Nanobody mutations against a PqqD family protein

The target, a PqqD family protein from uncultured Acetatifactor sp. (possibly a single domain): MTYKKNNCMEATMLDEETLMLTDSEKETTFILNSMMLFIWNHCDEESFCKEPVEFIRKQFDTDDIEDAEIKNDVQDALTQLLDNEIILRMSNNI

The starting nanobody: QVQLVESGGGLVQPGGSLRLSCAASGSGFRILLMGWYRQAPGEQRESVASMASDGSSYYADSVKGRFTISRDNAKNTVALQMNSLKPEDTAVYYCHALLRSRFMIALYWGQGTQVTVSS

This is the structural model for those sequences.
């Protein structure tokens, strides 16, 4: 279960930690914070999608946050990316 | 998924009135700003009116005193009361919203509603 970036989105880094995405056809604009940017960058990696907690803990200061909360945050972030078609589902064909 | 749904456009004579409405549907967001843009044929889309979550409002000079924007925060809706309409007000009117979640800021547009002011 992995995802791919929607190629219809034009990406512009606003600063080192903030990404702007625009879809010229729908005229939508999204400004992703650093956590969403990290998830967007890794959404096509099976190792991240299966076990996101260790990747998030390596990238962000999460010492006060339980594993279950990190998993929920990643799932919520992925859901928002999917709902806005910023990323697309990739099925693993048998 | 967030959607903006517009209503209230139509054909009206000069001097008449229309009320546009726009509702934002969905969850997991906070509305920072809602408002209206318009686009006449061959023109660029221009701001008409907007209202921030704190109740502050903005109007284009061409509509001040004639148009009134209002918000119902409980229903996530914005309305535009358009009075003393002129042929120059003829355009497609687009609702827009600036929304915030924990992870991103998003700008959405409605599909537009036609307003035609003609005798």
């Amino acid at each position: 279960m992995t995802y791919k970036k929607n190629n219809c989105m034009e990406a512009t880094m606003l600063d080192e930690e903030t990404l702007m995405l625009t879809d010229s056809e729908k005229e939508t604009t999204f400004i992703l914070n650093s956590m969403m940017l990290f998830i967007w960058n890794h959404c096509d990696e099976e190792s991240f999608c299966k076990e996101p907690v260790e990747f998030i803990r390596k990238q962000f200061d999460t010492d006060d946050i339980e594993d279950a909360e990190i998993k929920n945050d990643v799932q919520d972030a992925l859901t928002q990316l999917l709902d806005n078609e910023i990323i697309l589902r990739m099925s693993n064909n048998i | 998924q967030v959607q903006l749904v517009e209503s209230g456009g139509g054909l009206v004579q000069p001097g008449g009135s229309l009320r546009l409405s726009c509702a934002a549907s969905g969850s997991g967001f906070r509305i920072l700003l809602m408002g209206w843009y318009r686009q006449a044929p061959g023109e660029q889309r221009e701001s008409v009116a907007s209202m921030a979550s704190d109740g502050s409002s903005y109007y284009a000079d061409s509509v001040k005193g004639r148009f009134t924007i209002s918000r119902d925060n409980a229903k996530n809706t914005v309305a535009l009361q358009m009075n003393s309409l002129k042929p120059e007000d003829t355009a497609v009117y687009y609702c827009h919203a600036l929304l915030r979640s924990r992870f991103m800021i998003a700008l959405y547009w409605g599909q537009g509603t036609q307003v035609t002011v003609s005798s």

Numbering is sequential along each chain, not by an antibody scheme. The target site combined a strand, Glu27 to Leu32, the loop residue Asn33, and a helical surface including Met35, Met36, Asp73, Gln80 and Asn84. The nanobody's CDR3 paired with the strand through the backbone of Ile105 and Leu107, while its framework Arg45 formed a salt bridge with target Glu27.

All structures and effects came from computing and comparing predicted interfaces, not from measurement. Each design was made from the current lead, initially the starting nanobody.

The first design changed Ser101 to Asn, Arg102 to His and Ala106 to Tyr, and the predicted effect on binding was a large reduction. The original residues had hydrogen-bonded to target Gln80, formed a salt bridge with target Asp73 and rested against target Phe30, respectively. The variant could not be placed reliably, though a mostly neutral histidine would be a poor partner for aspartate.

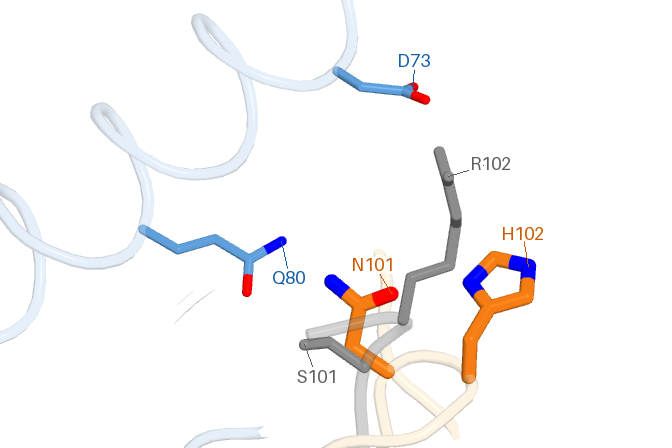
Arg102 to His and Ser101 to Asn overlaid on the lead's pose, with old side chains gray, new ones orange, and target Asp73 and Gln80 blue. Throughout, dashed lines are the polar contacts of just the one model drawn; the text goes by what most predictions agree on, which may be fewer bonds.

A design with Met104 to Glu, Ile105 to Phe and Tyr108 to Arg was predicted to be far looser than the current lead. Met104 had lain against target Phe30, Leu32, Gln80 and Ile86, and Tyr108 had also covered Phe30. No dependable pose emerged, plausibly because charged groups are costly to bury on a largely hydrophobic patch.

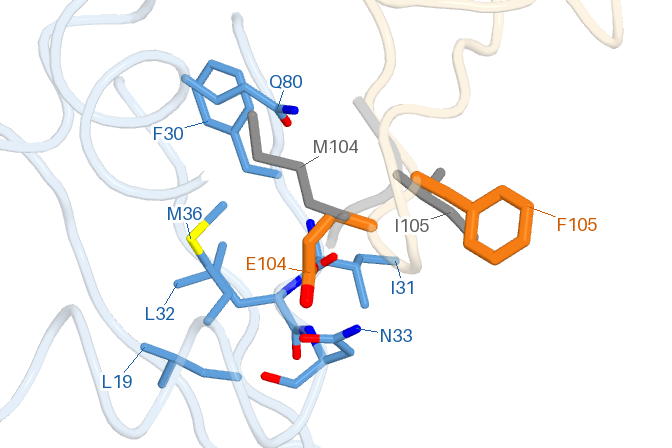
Met104 to Glu and Ile105 to Phe overlaid on the lead's pose, near target Phe30, Ile31 and Leu32.

With Ser101 to Pro, Arg102 to Gly and Phe103 to Trp, modelled binding weakened sharply. Phe103 had fitted against target Met36, Asp73, Asp76 and Ala77. The new arrangement was uncertain: tryptophan may have been too large, but the side chains that bonded to target Gln80 and Asp73 were also gone.

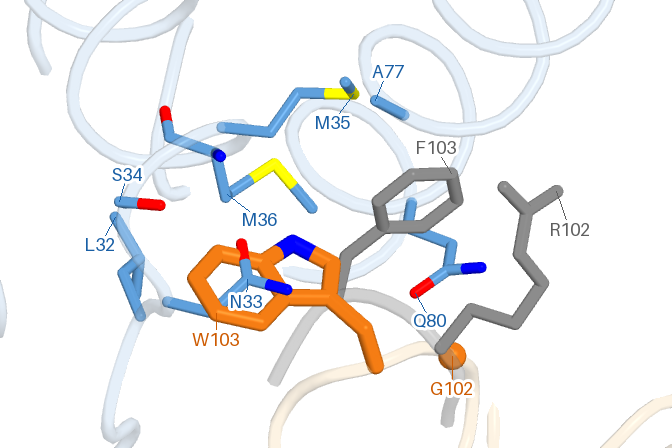
Phe103 to Trp and Arg102 to Gly overlaid on the lead's pose, near target Asn33, Met36 and Ala77.

The computed effect of Phe103 to Leu and Leu107 to Phe was a large loss of binding. Both positions had made backbone hydrogen bonds, to target Asn33 and Thr29 respectively, and the variant had no trustworthy pose. The replacements could in principle make the same bonds, so side-chain fit was the likelier problem.

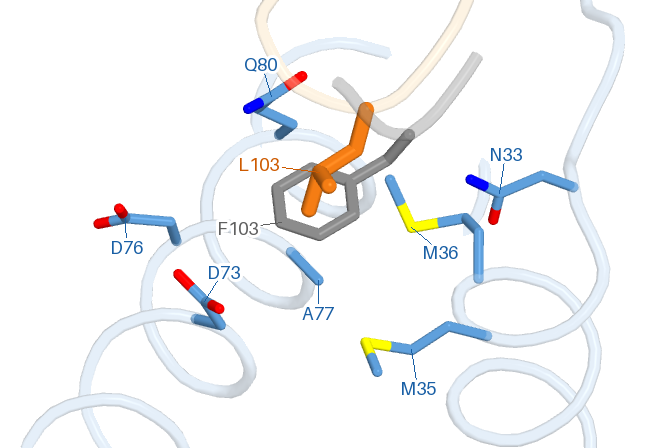
Phe103 to Leu, with target Met36, Asp73, Asp76 and Ala77.

Ser101 to Pro, Arg102 to Trp and Phe103 to Met gave a design expected to bind much more loosely. It gave up the hydroxyl that met target Gln80, the charge that met target Asp73 and the ring that lay on the helices. Without a reliable new pose, these losses could not be told apart.

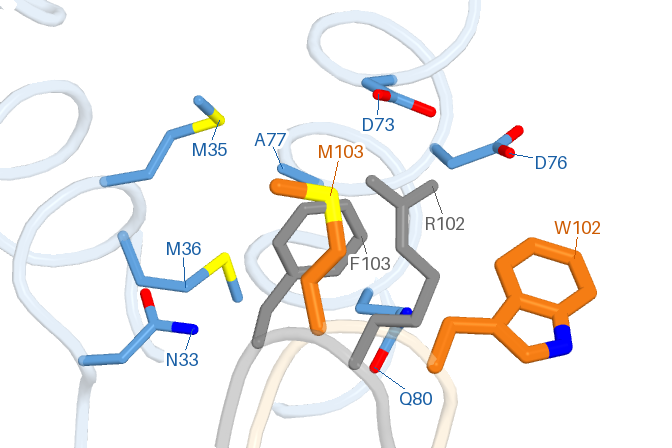
Phe103 to Met and Arg102 to Trp, with target Asn33, Met36 and Asp73.

With Arg102 to Lys, predicted binding improved, and this design became the current lead. Lysine kept both the salt bridge to target Asp73 and the backbone hydrogen bond to target Asn33, while nanobody Met104 gained contact with target Met36. The smaller charged group may have let the loop settle more closely.

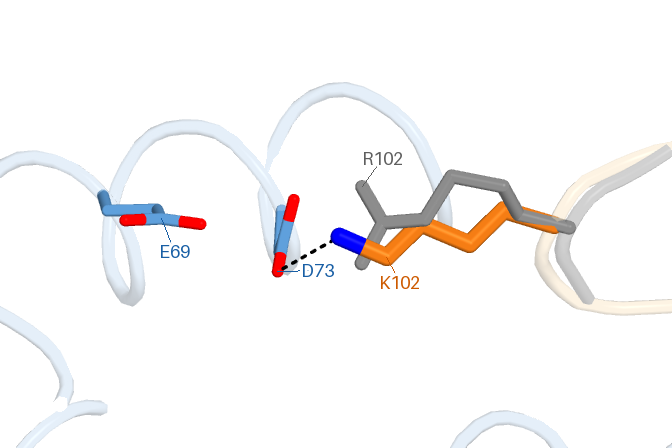
Arg102 to Lys, with target Glu69 and Asp73.

The predicted effect of Phe29 to Tyr in CDR1, judged against the current lead, was neutral. Phenylalanine had only grazed target Gln80 and Asn84, whereas tyrosine leaned on the first and hydrogen-bonded to the second. The cost of taking a hydroxyl out of water may have offset the new bond, and the lead was unchanged.

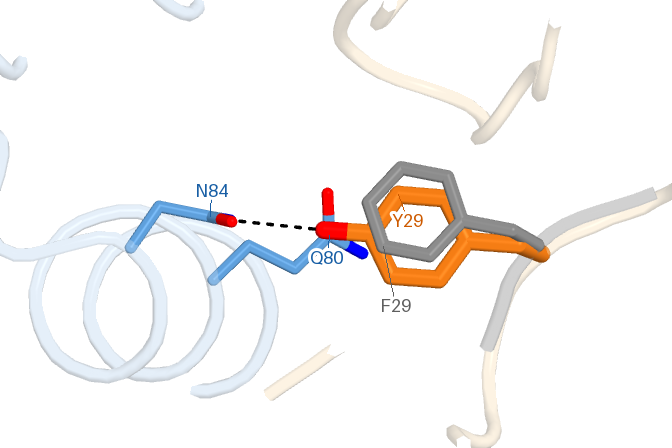
Phe29 to Tyr, with target Gln80 and Asn84.

A design combining Phe29 to Tyr, Leu33 to Glu and Leu99 to Met was predicted to be tighter and became the current lead. Tyr29 again engaged target Gln80 and Asn84, while nanobody Met104 lost touch with Gln80. Nanobody positions 33 and 99 had no consistent target contact before or after. Since tyrosine alone had been neutral, one or both probably helped indirectly, in a way the contacts did not reveal.

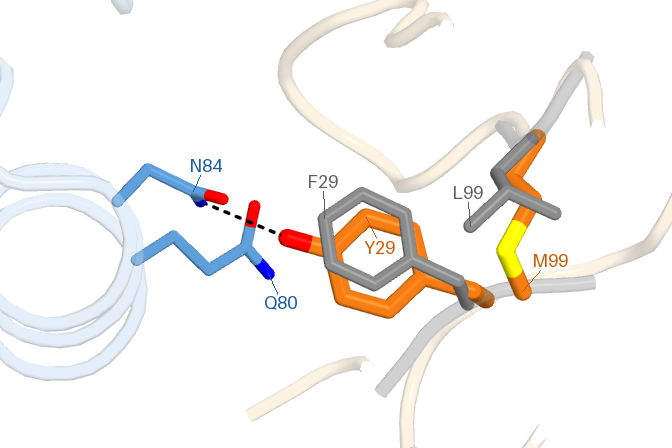
Phe29 to Tyr and Leu99 to Met, with target Gln80 and Asn84.

With Phe103 to Asn, computed binding weakened. Asparagine kept the backbone bond to target Asn33, added another hydrogen bond to it and stayed against target Met35 and Met36, but no longer reached target Asp73, Asp76 or Ala77. Nanobody Lys102 also lost its backbone bond, and Met104 drew away from target Met36. A polar contact apparently could not replace a ring that filled the site and supported its neighbours.

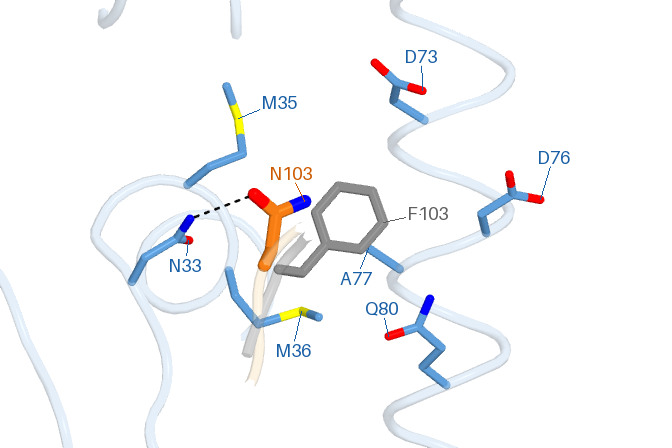
Phe103 to Asn, with target Asn33, Met35, Met36 and Asp73.

The modelled effect of Ile31 to Val and Ala106 to Gly on binding was an improvement, and both were carried into the current lead. Nanobody position 31 had no lasting target contact either way. Alanine had rested on target Phe30, while glycine only brushed target Thr29 and Phe30. Its backbone freedom may have eased the strand pairing on either side, but the contacts did not explain the gain, and neither mutation was tried alone.

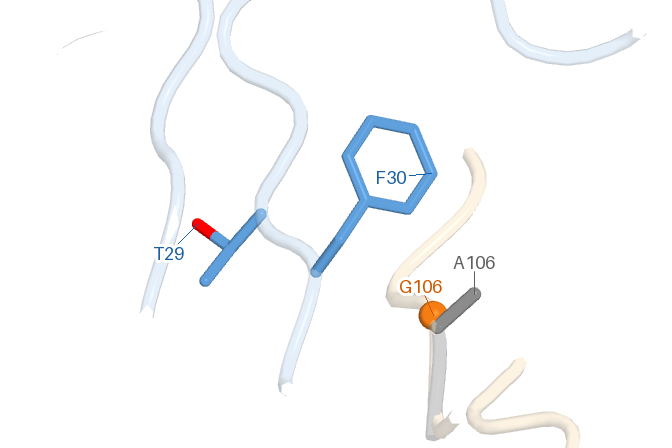
Ala106 to Gly, with target Thr29 and Phe30.

Asp54 to Ser, Ser101 to Thr and Met104 to Phe produced a design predicted to be far looser than the current lead. Threonine lost serine's hydrogen bond to target Gln80, and position 54 in CDR2 stayed out of steady contact. Phe104 kept methionine's partners and, along with Phe103, now pressed on target Gln80, while nanobody Tyr29 lost its contact there. The extra bulk may have crowded that glutamine.

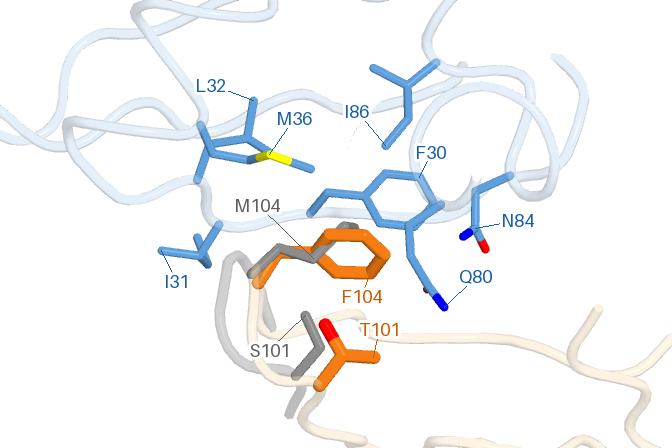
Met104 to Phe and Ser101 to Thr, with target Phe30, Leu32, Met36 and Gln80.

With Ser101 to Arg, Phe103 to Glu and Tyr108 to Arg, expected binding fell steeply. Tyr108 had covered target Phe30 and hydrogen-bonded to target Asn84, and Phe103 had sat beside target Asp73 and Asp76. No convincing complex was found, and repulsion between the new glutamate and those aspartates was one possible cause.

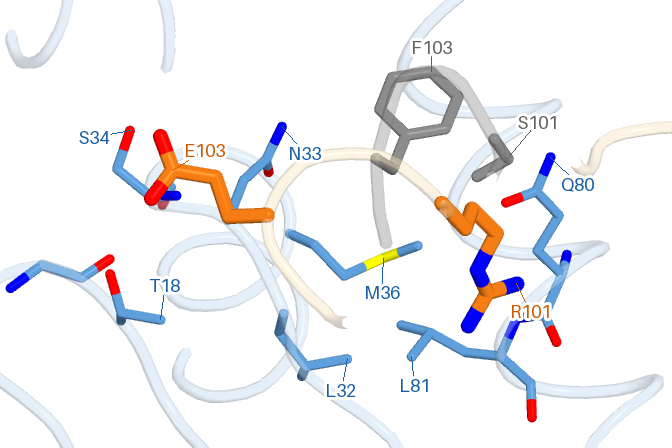
Phe103 to Glu and Ser101 to Arg overlaid on the lead's pose, near target Asn33, Met36 and Gln80.

The predicted effect of Tyr29 to Glu and Phe103 to Met was a large reduction in binding. Glu29 hydrogen-bonded to target Gln80 instead of Asn84, and nanobody Tyr108 also let go of Asn84. Met103 still touched target Met35, Met36 and Asp73 but missed Asp76 and Ala77. Both mutations may thus have loosened the hold on the helical surface.

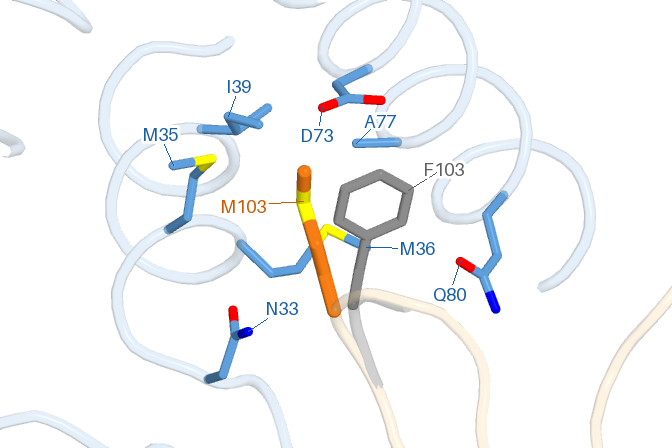
Phe103 to Met, with target Met35, Met36, Asp73 and Ala77.

Phe103 to Thr alone was computed to leave the nanobody far looser than the current lead. The ring had spanned the target surface from Met35 and Met36 to Asp76 and Ala77, and without it no reliable pose remained. A short, branched side chain presumably could not cover that distance.

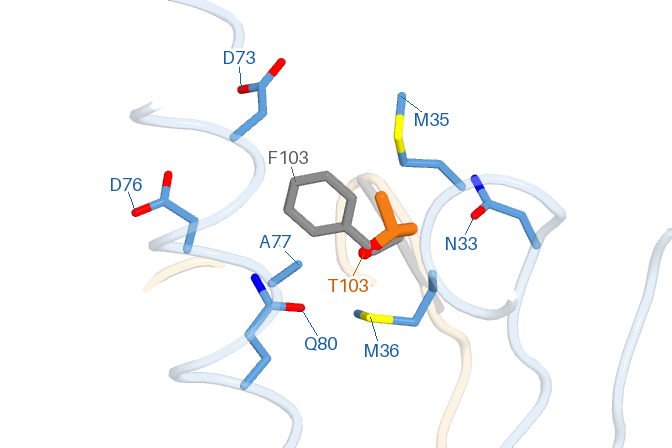
Phe103 to Thr, with target Met35, Met36, Asp76 and Ala77.

With Phe103 to Asp, Leu107 to Phe and Tyr108 to Arg, predicted binding weakened greatly. The design put a negative charge where Phe103 had faced the target's aspartates, enlarged the residue paired with target Thr29 and removed the tyrosine from target Phe30 and Asn84. Its pose was too uncertain to say which mattered most.

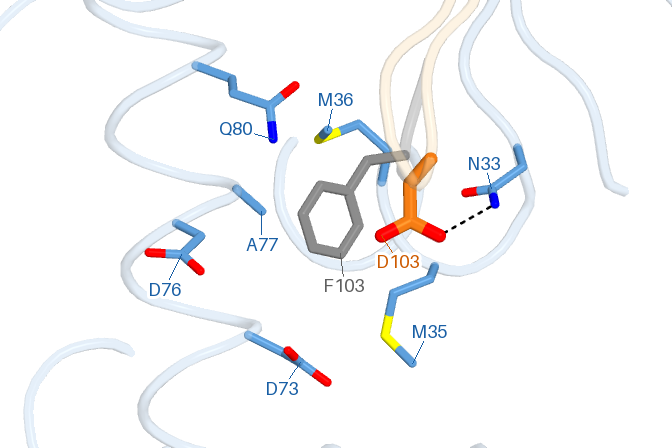
Phe103 to Asp, with target Met36, Asp73 and Asp76.

The modelled effect of Lys102 to Tyr and Met104 to Asn was a severe drop in binding. Lysine had paired with target Asp73, and methionine had nestled among target Phe30, Leu32 and Met36. New contacts could not be assigned, but losing the charge, the hydrophobic packing or both would plausibly account for the result.

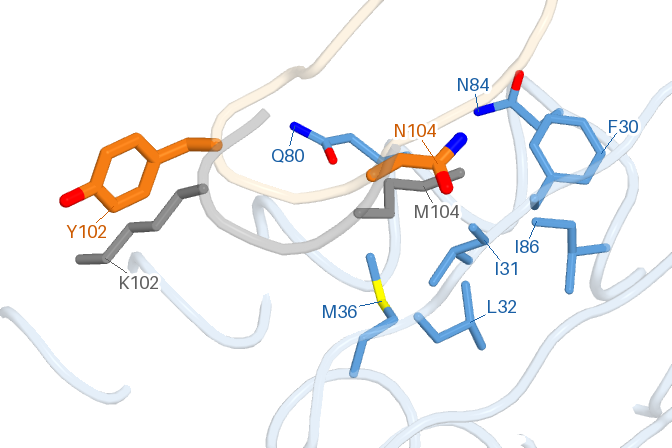
Lys102 to Tyr and Met104 to Asn overlaid on the lead's pose, near target Phe30, Leu32 and Met36.

The design carrying Tyr29 to Lys was predicted to be much looser than the current lead. Lysine scarcely reached target Gln80 and lacked tyrosine's hydrogen bond to target Asn84, and nanobody Phe103 slipped off target Asp76. Because phenylalanine had earlier served about as well as tyrosine, the lost ring or added charge probably mattered more than the lost bond.

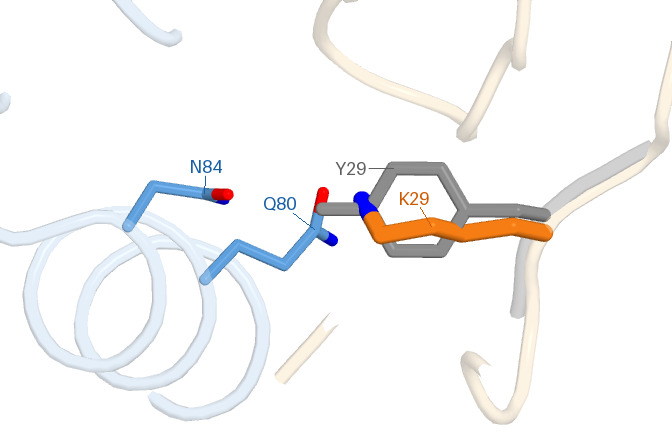
Tyr29 to Lys, with target Gln80 and Asn84.

With Phe103 to Val and Gly106 to Gln, computed binding fell sharply. The variant had no dependable placement. Valine, though hydrophobic, was probably too short to replace the ring on the target helices, and glutamine added bulk where glycine had skimmed target Thr29 and Phe30.

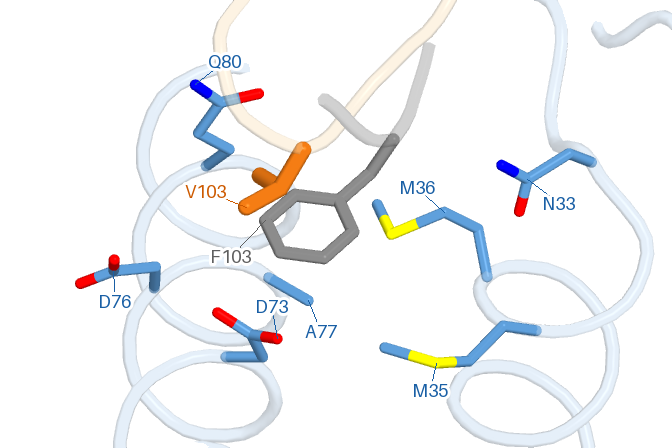
Phe103 to Val, with target Met35, Met36 and Ala77.

The expected effect of Ser101 to Pro and Gly106 to Arg was a large reduction in binding. Serine had hydrogen-bonded to target Gln80, and glycine had lain beside the target strand. No clear pose emerged even with Phe103 intact, perhaps because proline constrained the loop or arginine disturbed the strand pairing.

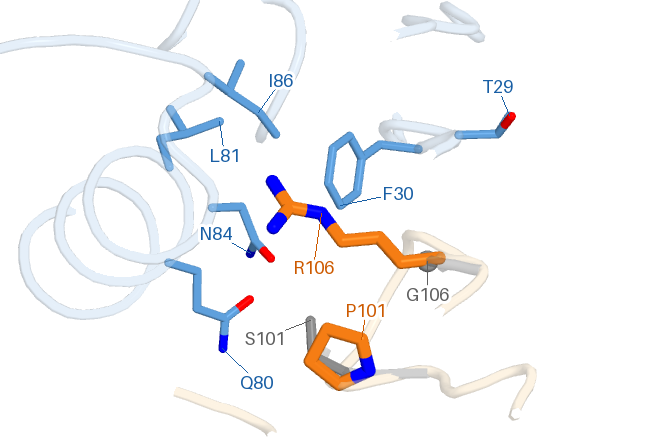
Gly106 to Arg and Ser101 to Pro overlaid on the lead's pose, near target Thr29, Phe30 and Gln80.

The best design overall carried Phe29 to Tyr, Ile31 to Val, Leu33 to Glu, Leu99 to Met, Arg102 to Lys and Ala106 to Gly. It was predicted to bind far better than the starting nanobody, with a confidently modelled interface.

Its sequence: QVQLVESGGGLVQPGGSLRLSCAASGSGYRVLEMGWYRQAPGEQRESVASMASDGSSYYADSVKGRFTISRDNAKNTVALQMNSLKPEDTAVYYCHALMRSKFMIGLYWGQGTQVTVSS

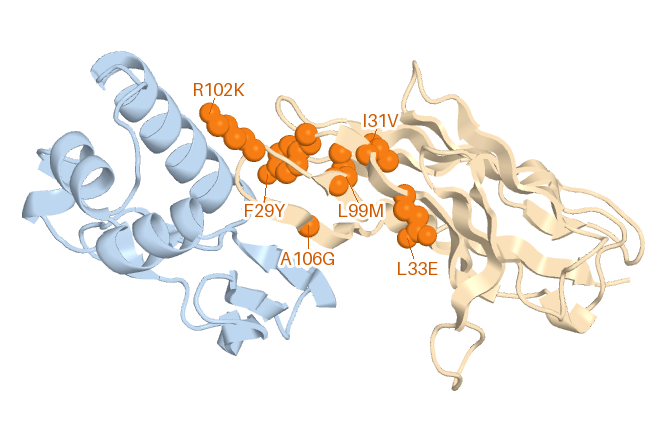
The whole final complex, with the target pale blue, the nanobody pale orange and side chains that differ from the start as orange spheres.

The predictions favored a CDR3 whose backbone at positions 103, 105 and 107 paired with target Asn33, Ile31 and Thr29. The clearest side-chain preference was phenylalanine at 103, reaching across the target helices: every design that replaced it fared worse, including those with no other mutation. Lysine was preferred to arginine at 102, opposite target Asp73, and an aromatic ring suited 29, beside target Gln80 and Asn84.

Less certainly, because these positions changed only in combination, the predictions favored serine at 101 for target Gln80, methionine at 104 for the hydrophobic patch, a very small residue at 106, and tyrosine at 108 for target Phe30 and Asn84. They disfavored designs with lysine or glutamate at 29, proline at 101, no positive charge at 102, polar residues at 103 or 104, bulk at 106, or arginine at 108.